Designing a nanobody against V-type ATP synthase subunit F

The target is subunit F of a V-type ATP synthase from the Terrabacteria group, or possibly one domain of it.

Target sequence: MDELVLFSNKSEAILFKAIGFLVHVVKDEEEITEILKELPKEVKVIAYDTFFTSFFTEYTKNQKQLYPLYLPLPFNTEDEGKAISEMKESIRKSIGIDLL

Starting nanobody: QVQLQESGGGLVQAGGSLRLSCAASERISGSYIVGWFRQGPGKEREFAAAINWGDGSTYYADSVKGRFTISRDNDKNTVYLQMNSLKPDDTAVYYCAAGLYFANINYGGGKVELYWGQGTQVTVSS

Folding the sequences together gives this model.
Amino acid sequence: MDELVLFSNKSEAILFKAIGFLVHVVKDEEEITEILKELPKEVKVIAYDTFFTSFFTEYTKNQKQLYPLYLPLPFNTEDEGKAISEMKESIRKSIGIDLL
Amino acid sequence: QVQLQESGGGLVQAGGSLRLSCAASERISGSYIVGWFRQGPGKEREFAAAINWGDGSTYYADSVKGRFTISRDNDKNTVYLQMNSLKPDDTAVYYCAAGLYFANINYGGGKVELYWGQGTQVTVSS
């Protein structure tokens, strides 16, 4: 089911295929544009690496449709020190991602 | 902060088997995806396999499907990669990786945290 899409410039984002994301590891905004043109209608969530924030802010500024929902995801791979159990309780607002 | 330690690498003849282990320093919960990447000589790092800790579902690169099996042991806080029918092209440093993700719409989305191990060498001789 192709309801969840992820765009990132980092190859490690592929790990997210294991939880049902259709993952696009892309190098630039031109690739994103081409993929968005052919996006399946079933897509409900587009998560994107905040590396691409400028693109998605511009792309979505005139959007009037309820779906897909655009979800910025910061990828912080350098200083990973956050206590996971402490944050789990504060993260229950995500649509569709809360399946986990 | 999660620390990952791989073990089980080594030298093996083509057609042989190895099992890699990846032990985490903290409890892994259902919010984690754990997997393996590999980097062969002169090549870029590439994905091999991943497992969703929460429901146990798995994903494999086409190059390893049917030969590699990823699994987990909740009690030991460990992920395994069983590698069968090894080929010289499987020669690489194998890295364990873990991803935690969460989303919070009230604060502008979410966050992904990624953790890497130090790698373990697998060498497959012809």
């Amino acid at each position: 089911m192709d309801e969840l899409v992820l765009f990132s410039n980092k190859s490690e984002a592929i790990l997210f295929k294991a939880i049902g994301f259709l993952v696009h590891v892309v190098k630039d905004e031109e690739e994103i544009t081409e993929i968005l043109k052919e996006l399946p209608k079933e897509v409900k969530v587009i998560a994107y690496d905040t590396f691409f924030t400028s693109f998605f802010t511009e792309y979505t500024k005139n959007q009037k449709q309820l779906y897909p929902l655009y979800l910025p995801l910061p990828f912080n791979t350098e200083d990973e020190g956050k206590a996971i159990s402490e944050m789990k309780e504060s993260i229950r607002k995500s649509i569709g991602i809360d399946l986990l | 902060q999660v620390q990952l330690q791989e073990s089980g690498g080594g030298l093996v003849q083509a057609g042989g088997s190895l099992r890699l282990s990846c032990a985490a320093s903290e409890r892994i919960s259902g919010s984690y995806i754990v997997g393996w990447f590999r980097q062969g000589p002169g090549k870029e790092r590439e994905f091999a396999a991943a497992i969703n800790w929460g429901d146990g579902s798995t994903y494999y690169a086409d190059s390893v499907k049917g030969r590699f099996t990823i699994s987990r042991d909740n009690d030991k806080n460990t992920v395994y990669l069983q590698m069968n029918s090894l080929k010289p092209d499987d020669t690489a440093v194998y890295y364990c990786a873990a991803g935690l993700y969460f989303a919070n719409i009230n604060y502008g989305g979410g966050k992904v945290e990624l953790y890497w191990g130090q790698g373990t060498q697998v060498t497959v001789s012809s």

The site on the target takes in helical residues from Ser11 to Ile19 and from Ile84 to Ile95, the strand residues Leu6, Leu69 and Leu71 to Leu73, and the loop residues Phe21, Lys27 and Pro74 to Asn76. Numbering runs sequentially along each chain and follows no antibody scheme.

Every structure and binding outcome here is computed, and none comes from an experiment. The starting nanobody has no reliably predicted position on the target.

Round 1. Problem: The mutation is Leu114→Val in the nanobody's CDR3 loop. With no settled starting pose, the leucine's contacts are unknown. What does a shorter side chain do? Solution: Computed binding goes up, and the mutation is kept. The nanobody now takes a definite pose, with Val114 against target Glu12. The compact valine may fit where leucine is too long.

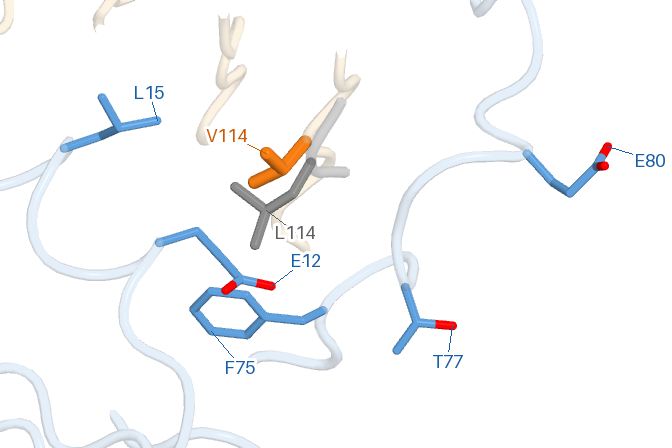
Leu114→Val, with the old side chain in gray, the new one in orange, and target residues including Glu12, Leu15 and Phe75 in blue. Here and below, any dashes link polar atoms that lie close in one sampled model; the description keeps to bonds found in a majority of the models.

Round 2. Problem: Next door in CDR3, Tyr115 has no consistent contact with the target. How does Tyr115→Ser fare? Solution: Predicted binding is about the same, and tyrosine stays. The serine only grazes target Glu78, and the ring it replaces seems to contribute little.

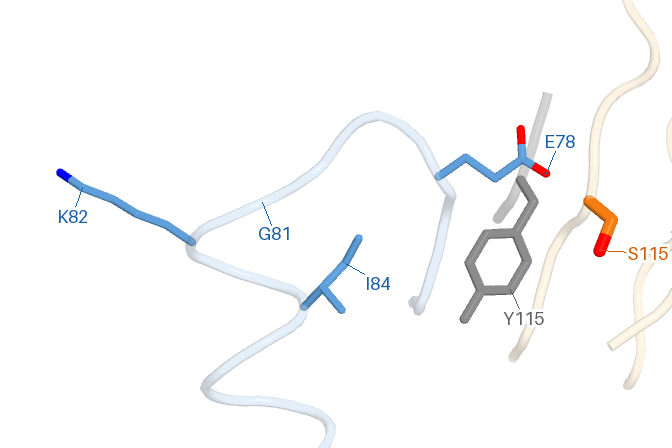
Tyr115→Ser, shown with target Glu78, Gly81, Lys82 and Ile84.

Round 3. Problem: Gly99 in CDR3 lightly touches target Leu15 and Phe16. What follows from Gly99→Trp? Solution: A large predicted loss follows, and glycine is retained. The nanobody no longer has a reliable pose. There is probably no room for an indole ring so close to the target helix.

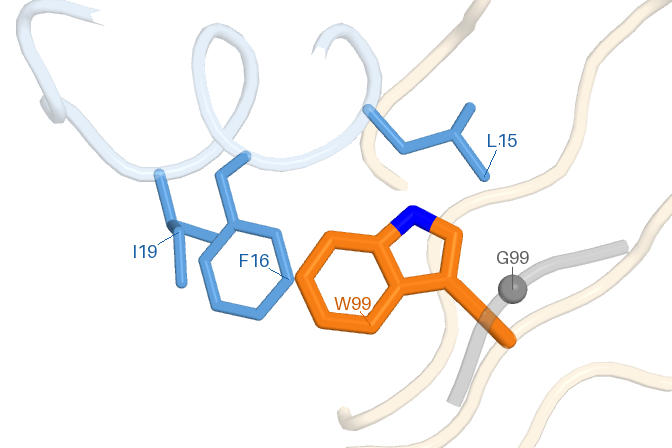
Gly99→Trp, with target Leu15, Phe16 and Ile19.

Round 4. Problem: Gly35 in CDR1 just reaches target Leu15. How does the calculation treat Gly35→Met, which adds a flexible nonpolar chain? Solution: It is disfavored and set aside. The nanobody's placement becomes uncertain. Methionine suits a leucine neighbor chemically, so size is the likelier difficulty.

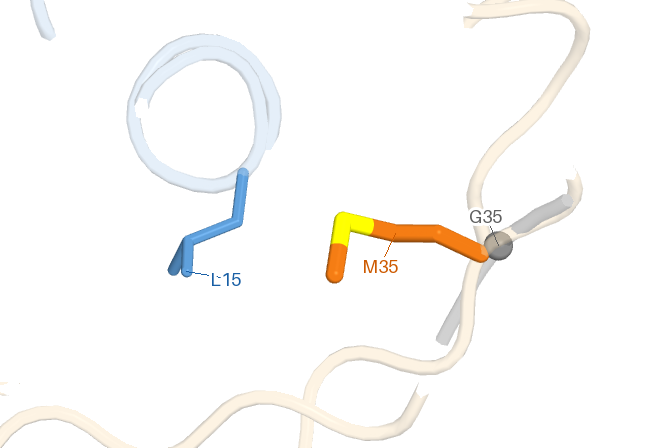
Gly35→Met, shown beside target Leu15.

Round 5. Problem: Gly35→Lys puts a positive charge at the same CDR1 position, on the edge of target Leu15. What happens? Solution: Computed binding drops far below that of the best design so far, so Gly35 stays. Again no dependable pose emerges. Both long side chains probably crowd this spot, and lysine may also pay for burying its charge.

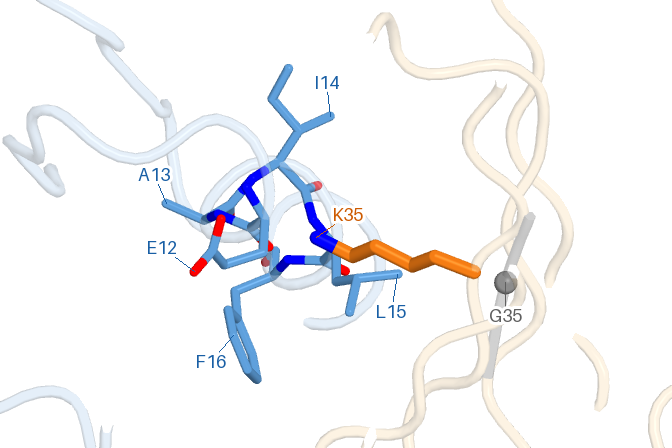
Gly35→Lys laid onto the earlier design's pose, with target residues Glu12 through Phe16.

Round 6. Problem: Tyr101 in CDR3 rests against target Phe16, Ile19, Phe21 and Leu73. What is the effect of Tyr101→Asp? Solution: The result is a predicted loss, and the mutation is dropped. The model cannot place this variant with confidence. Those target residues form a nonpolar patch, likely a poor setting for a short, charged side chain that prefers water.

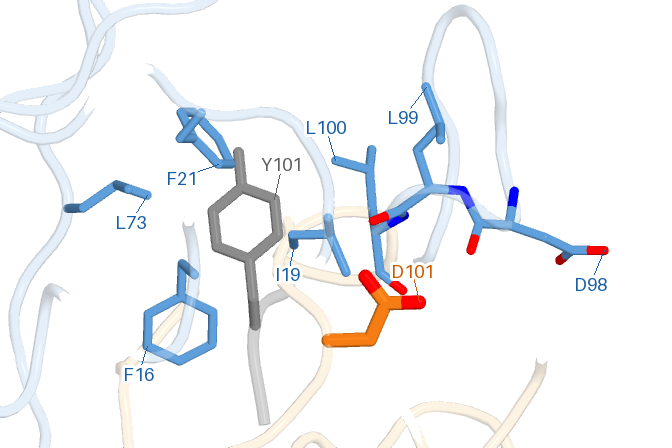
Tyr101→Asp laid onto the earlier design's pose, with target residues including Phe16, Ile19, Phe21 and Leu73.

Round 7. Problem: Gly110 in CDR3 skims target Pro72, Leu73 and Pro74. How does Gly110→Val compare? Solution: Computed binding goes down, and glycine remains. Valine packs against target Leu73 in a shifted pose, where binder Lys111 gains target Pro74 and binder Tyr101 loses target Phe21. The loop may need glycine's small size or backbone freedom more than it needs the added contacts.

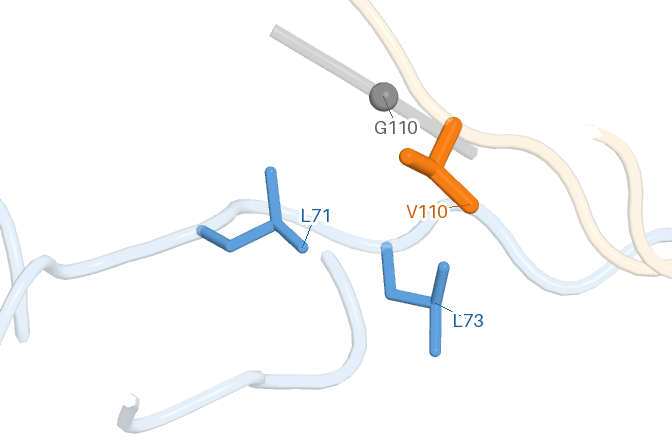
Gly110→Val, with target Leu71 and Leu73.

Round 8. Problem: Ile33 in CDR1 lies against target Leu15, Ala18 and Ile19. What does Ile33→His do? Solution: It is disfavored by the calculation and is not adopted. No well-defined pose remains. A polar imidazole ring is probably a poor substitute for branched hydrocarbon on this nonpolar face of the helix.

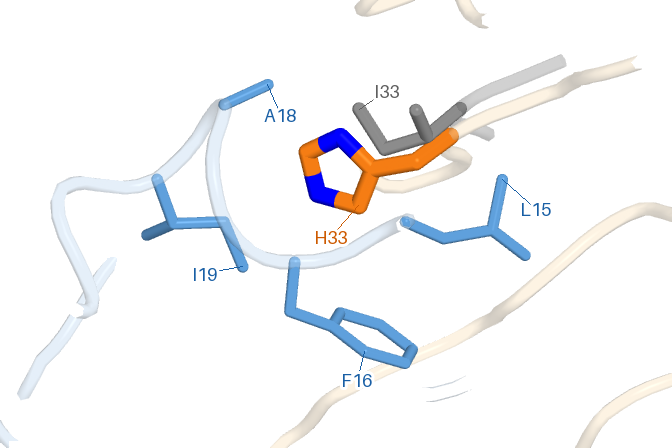
Ile33→His, shown with target Leu15, Phe16, Ala18 and Ile19.

Round 9. Problem: Tyr101→His offers a smaller ring to the CDR3 tyrosine's partners, target Phe16, Ile19, Phe21 and Leu73. How does the prediction respond? Solution: Computed binding falls, so the best design so far stands. Histidine keeps only target Phe16 and Ile19, while the pose moves and binder Lys111 meets target Pro74. As with aspartate, greater polarity appears to suit this patch badly.

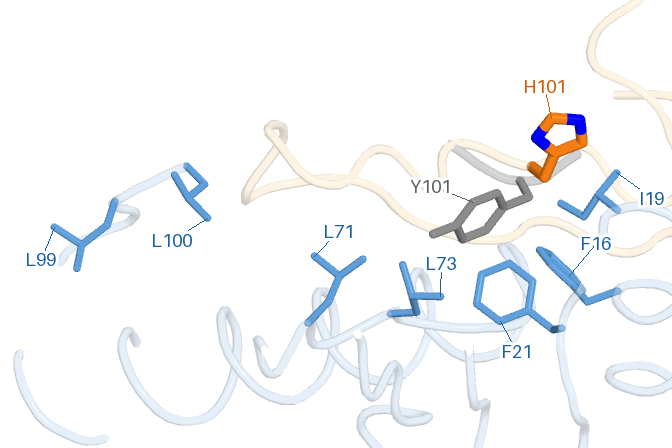
Tyr101→His among target residues including Phe16, Ile19, Phe21 and Leu73.

Round 10. Problem: Ala103 in CDR3 makes glancing contact with target Leu71. What comes of Ala103→Ile? Solution: It brings a large predicted gain and is carried forward with Val114. Isoleucine packs against target Phe21 and Leu73, and the pose adjusts. Binder Ala50 and Asn52 gain target Leu15 and Ile19, respectively. Binder Ile33 leaves target Ala18, and binder Tyr101 gives up the residues that Ile103 now covers. The larger side chain probably fills nonpolar space that alanine cannot reach.

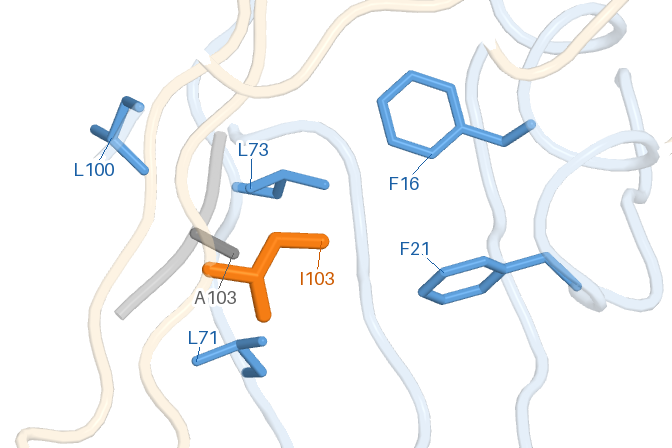
Ala103→Ile, with target residues including Phe16, Phe21, Leu71 and Leu73.

Round 11. Problem: Phe102 in CDR3 sits against target Ile95. Does the hydroxyl added by Phe102→Tyr matter? Solution: Computed binding holds roughly level, and phenylalanine is retained. The pose changes, leaving tyrosine in faint contact with target Leu73. The contacts do not explain why the lost packing costs so little.

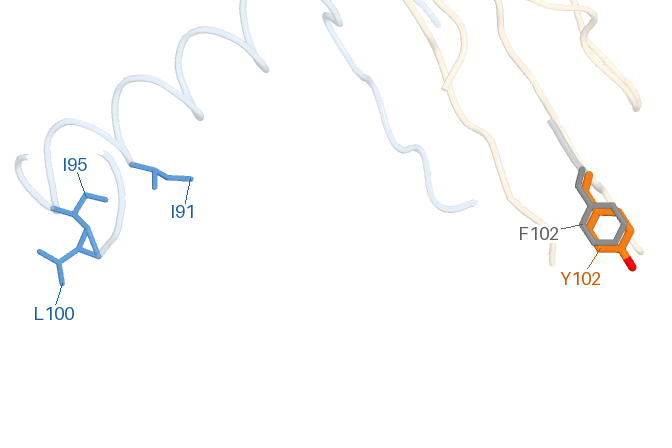
Phe102→Tyr, shown with target Ile91, Ile95 and Leu100.

Round 12. Problem: Asn52 in CDR2 contacts target Ile19. How does the bulkier Asn52→Tyr fare? Solution: The calculation has no clear preference, so asparagine stays. Tyrosine leans on the same target isoleucine, which suggests that there is room for a ring but little more for it to reach.

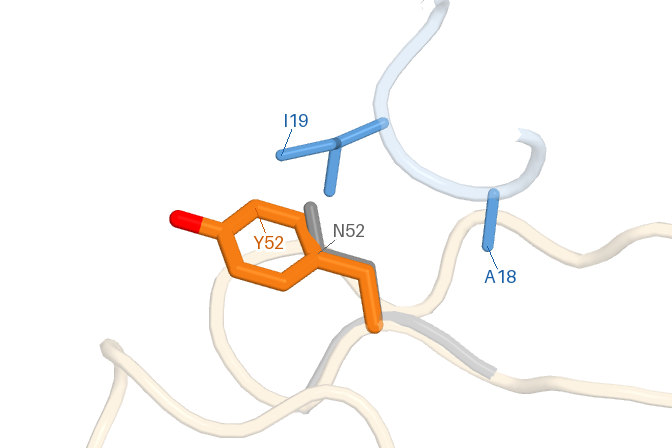
Asn52→Tyr with the old binder laid onto the new pose, beside target Ala18 and Ile19.

Round 13. Problem: In the best design so far, CDR3's Tyr115 now lies against target Glu78. What does Tyr115→Leu change? Solution: Predicted binding is essentially unchanged, and the mutation is left out. Leucine makes the same contact. Together with the serine result, this suggests that little depends on this side chain.

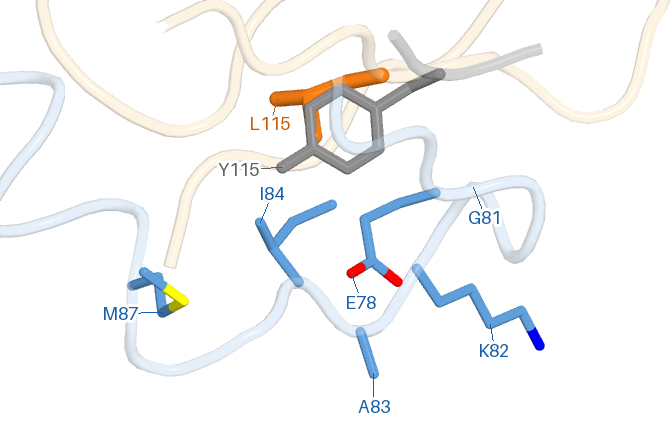
Tyr115→Leu, with target residues including Glu78, Lys82, Ile84 and Met87.

Round 14. Problem: Ser29 in CDR1 has no lasting contact with the target. What is the effect of removing its hydroxyl with Ser29→Ala? Solution: Computed binding stays about where it is, and serine remains. Alanine finds no steady partner either, so the position probably lies outside the working interface.

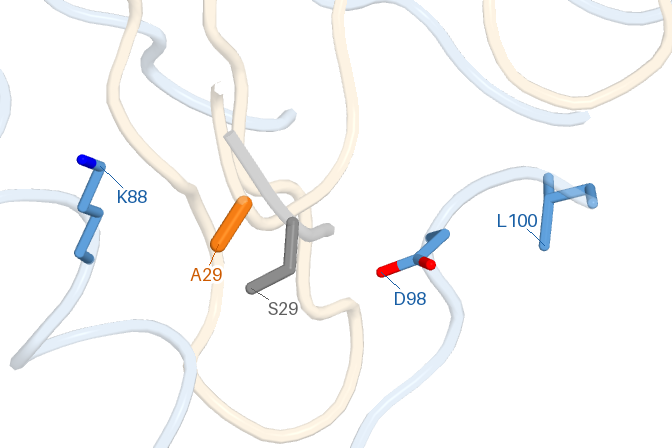
Ser29→Ala, shown with target Lys88, Asp98 and Leu100.

Round 15. Problem: Gly110→Arg places a long, charged side chain where the CDR3 glycine brushes target Pro72, Leu73 and Pro74. What is the result? Solution: The calculation strongly disfavors it, and it is discarded. Arginine reaches target Leu71, but the pose shifts, separating binder Ala50 from target Leu15, binder Ile103 from target Phe21, and binder Tyr115 from target Glu78. As with valine, making room for a side chain here seems to disturb packing elsewhere.

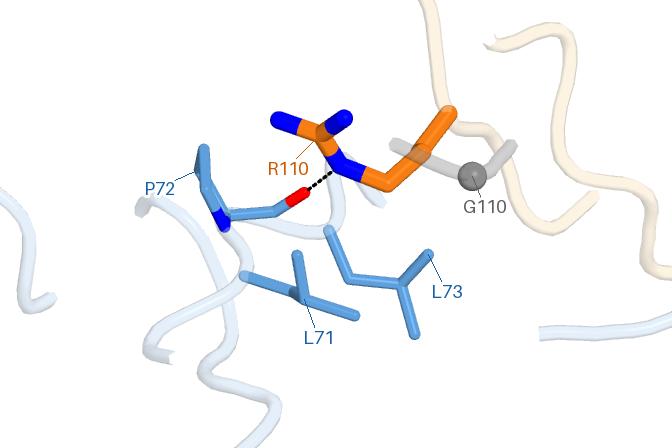
Gly110→Arg, with target Leu71, Pro72 and Leu73.

Round 16. Problem: Tyr59 in CDR2 forms a hydrogen bond to target Lys17 and packs against both it and target Ala18. How does Tyr59→Trp compare? Solution: Computed binding goes down sharply, so tyrosine is kept. Tryptophan preserves that packing but loses the hydrogen bond. Elsewhere, binder Phe37 gains target Ile14 and binder Ala50 loses target Leu15. The missing bond is a likely cause, though the larger ring may contribute.

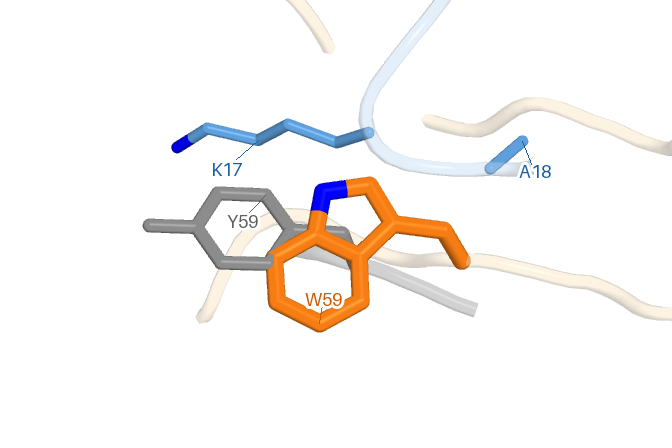
Tyr59→Trp, shown beside target Lys17 and Ala18.

Round 17. Problem: With Ile103 in place, CDR3's Tyr101 contacts target Phe16 and Ile19. What does Tyr101→Leu do? Solution: It is favored by the calculation and is adopted. Leucine nestles against target Phe16, Phe21 and Leu73 in an altered pose. Binder Ile33 regains target Ala18, and binder Val114 adds packing against target Phe16 and a backbone hydrogen bond to target Asn76. Binder Ala50, Asn52 and Tyr59 lose their packing against target Leu15, Ile19 and Ala18, respectively. Set beside aspartate and histidine, leucine suggests that this position needs nonpolar character more than a ring.

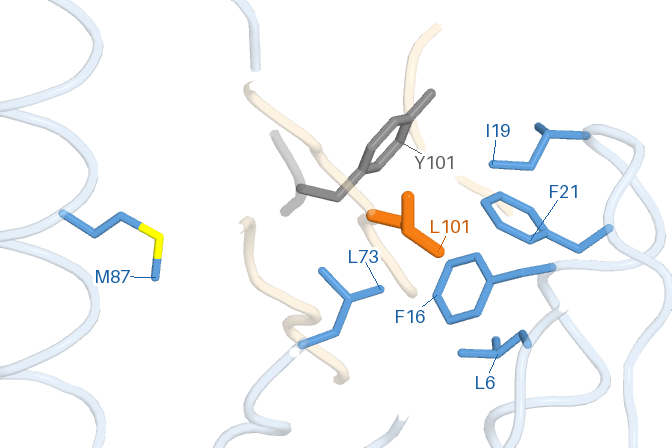
Tyr101→Leu among target residues including Phe16, Ile19, Phe21 and Leu73.

The best design overall combines Leu114→Val, Ala103→Ile and Tyr101→Leu, all in CDR3. Its computed binding is far better than that of the starting nanobody, and its interface is predicted with confidence.

Final sequence: QVQLQESGGGLVQAGGSLRLSCAASERISGSYIVGWFRQGPGKEREFAAAINWGDGSTYYADSVKGRFTISRDNDKNTVYLQMNSLKPDDTAVYYCAAGLLFININYGGGKVEVYWGQGTQVTVSS

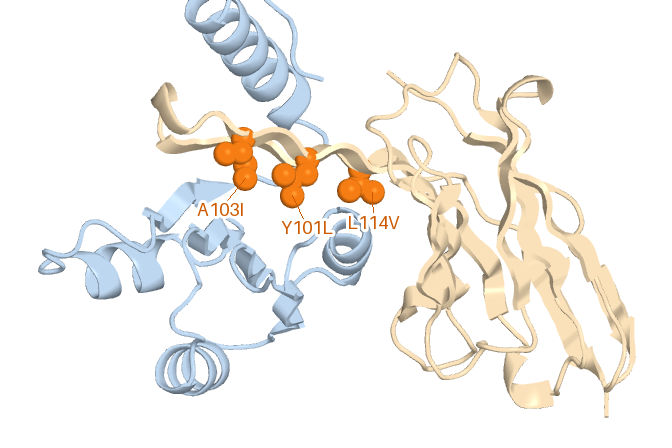
The whole final complex, with the target in pale blue, the binder in pale orange, and the side chains that differ from the start as orange spheres.

Against this target, the predictions favor branched, nonpolar side chains of moderate size. Binder Leu101 and Ile103 together cover target Phe16, Phe21, Leu71 and Leu73, while binder Ile33 covers the target helix at Leu15, Phe16, Ala18 and Ile19. A compact valine at binder position 114 fits against target Glu12 and Phe16. At binder position 59, the favored residue is tyrosine, with its hydrogen bond to target Lys17.

Other modelled contacts surround this core, though their individual worth is not established. Binder Val112 packs against target Phe16, Leu73 and Phe75 and pairs its backbone with those of target Pro74 and Asn76. Binder Phe102 and Asn104 meet target Ile91, and the framework residues Phe37, Phe47 and Trp116 lie along the target helix between Ser11 and Leu15. Salt bridges join binder Glu44, Arg45 and Glu113 to target Lys27, Glu12 and Lys88, respectively.

The predictions are indifferent to the mutations tried at binder positions 29, 52, 102 and 115. They favor keeping glycine at 35, 99 and 110, where every larger residue tried lowers computed binding, and avoiding polar or charged replacements at 33 and 101 and tryptophan at 59.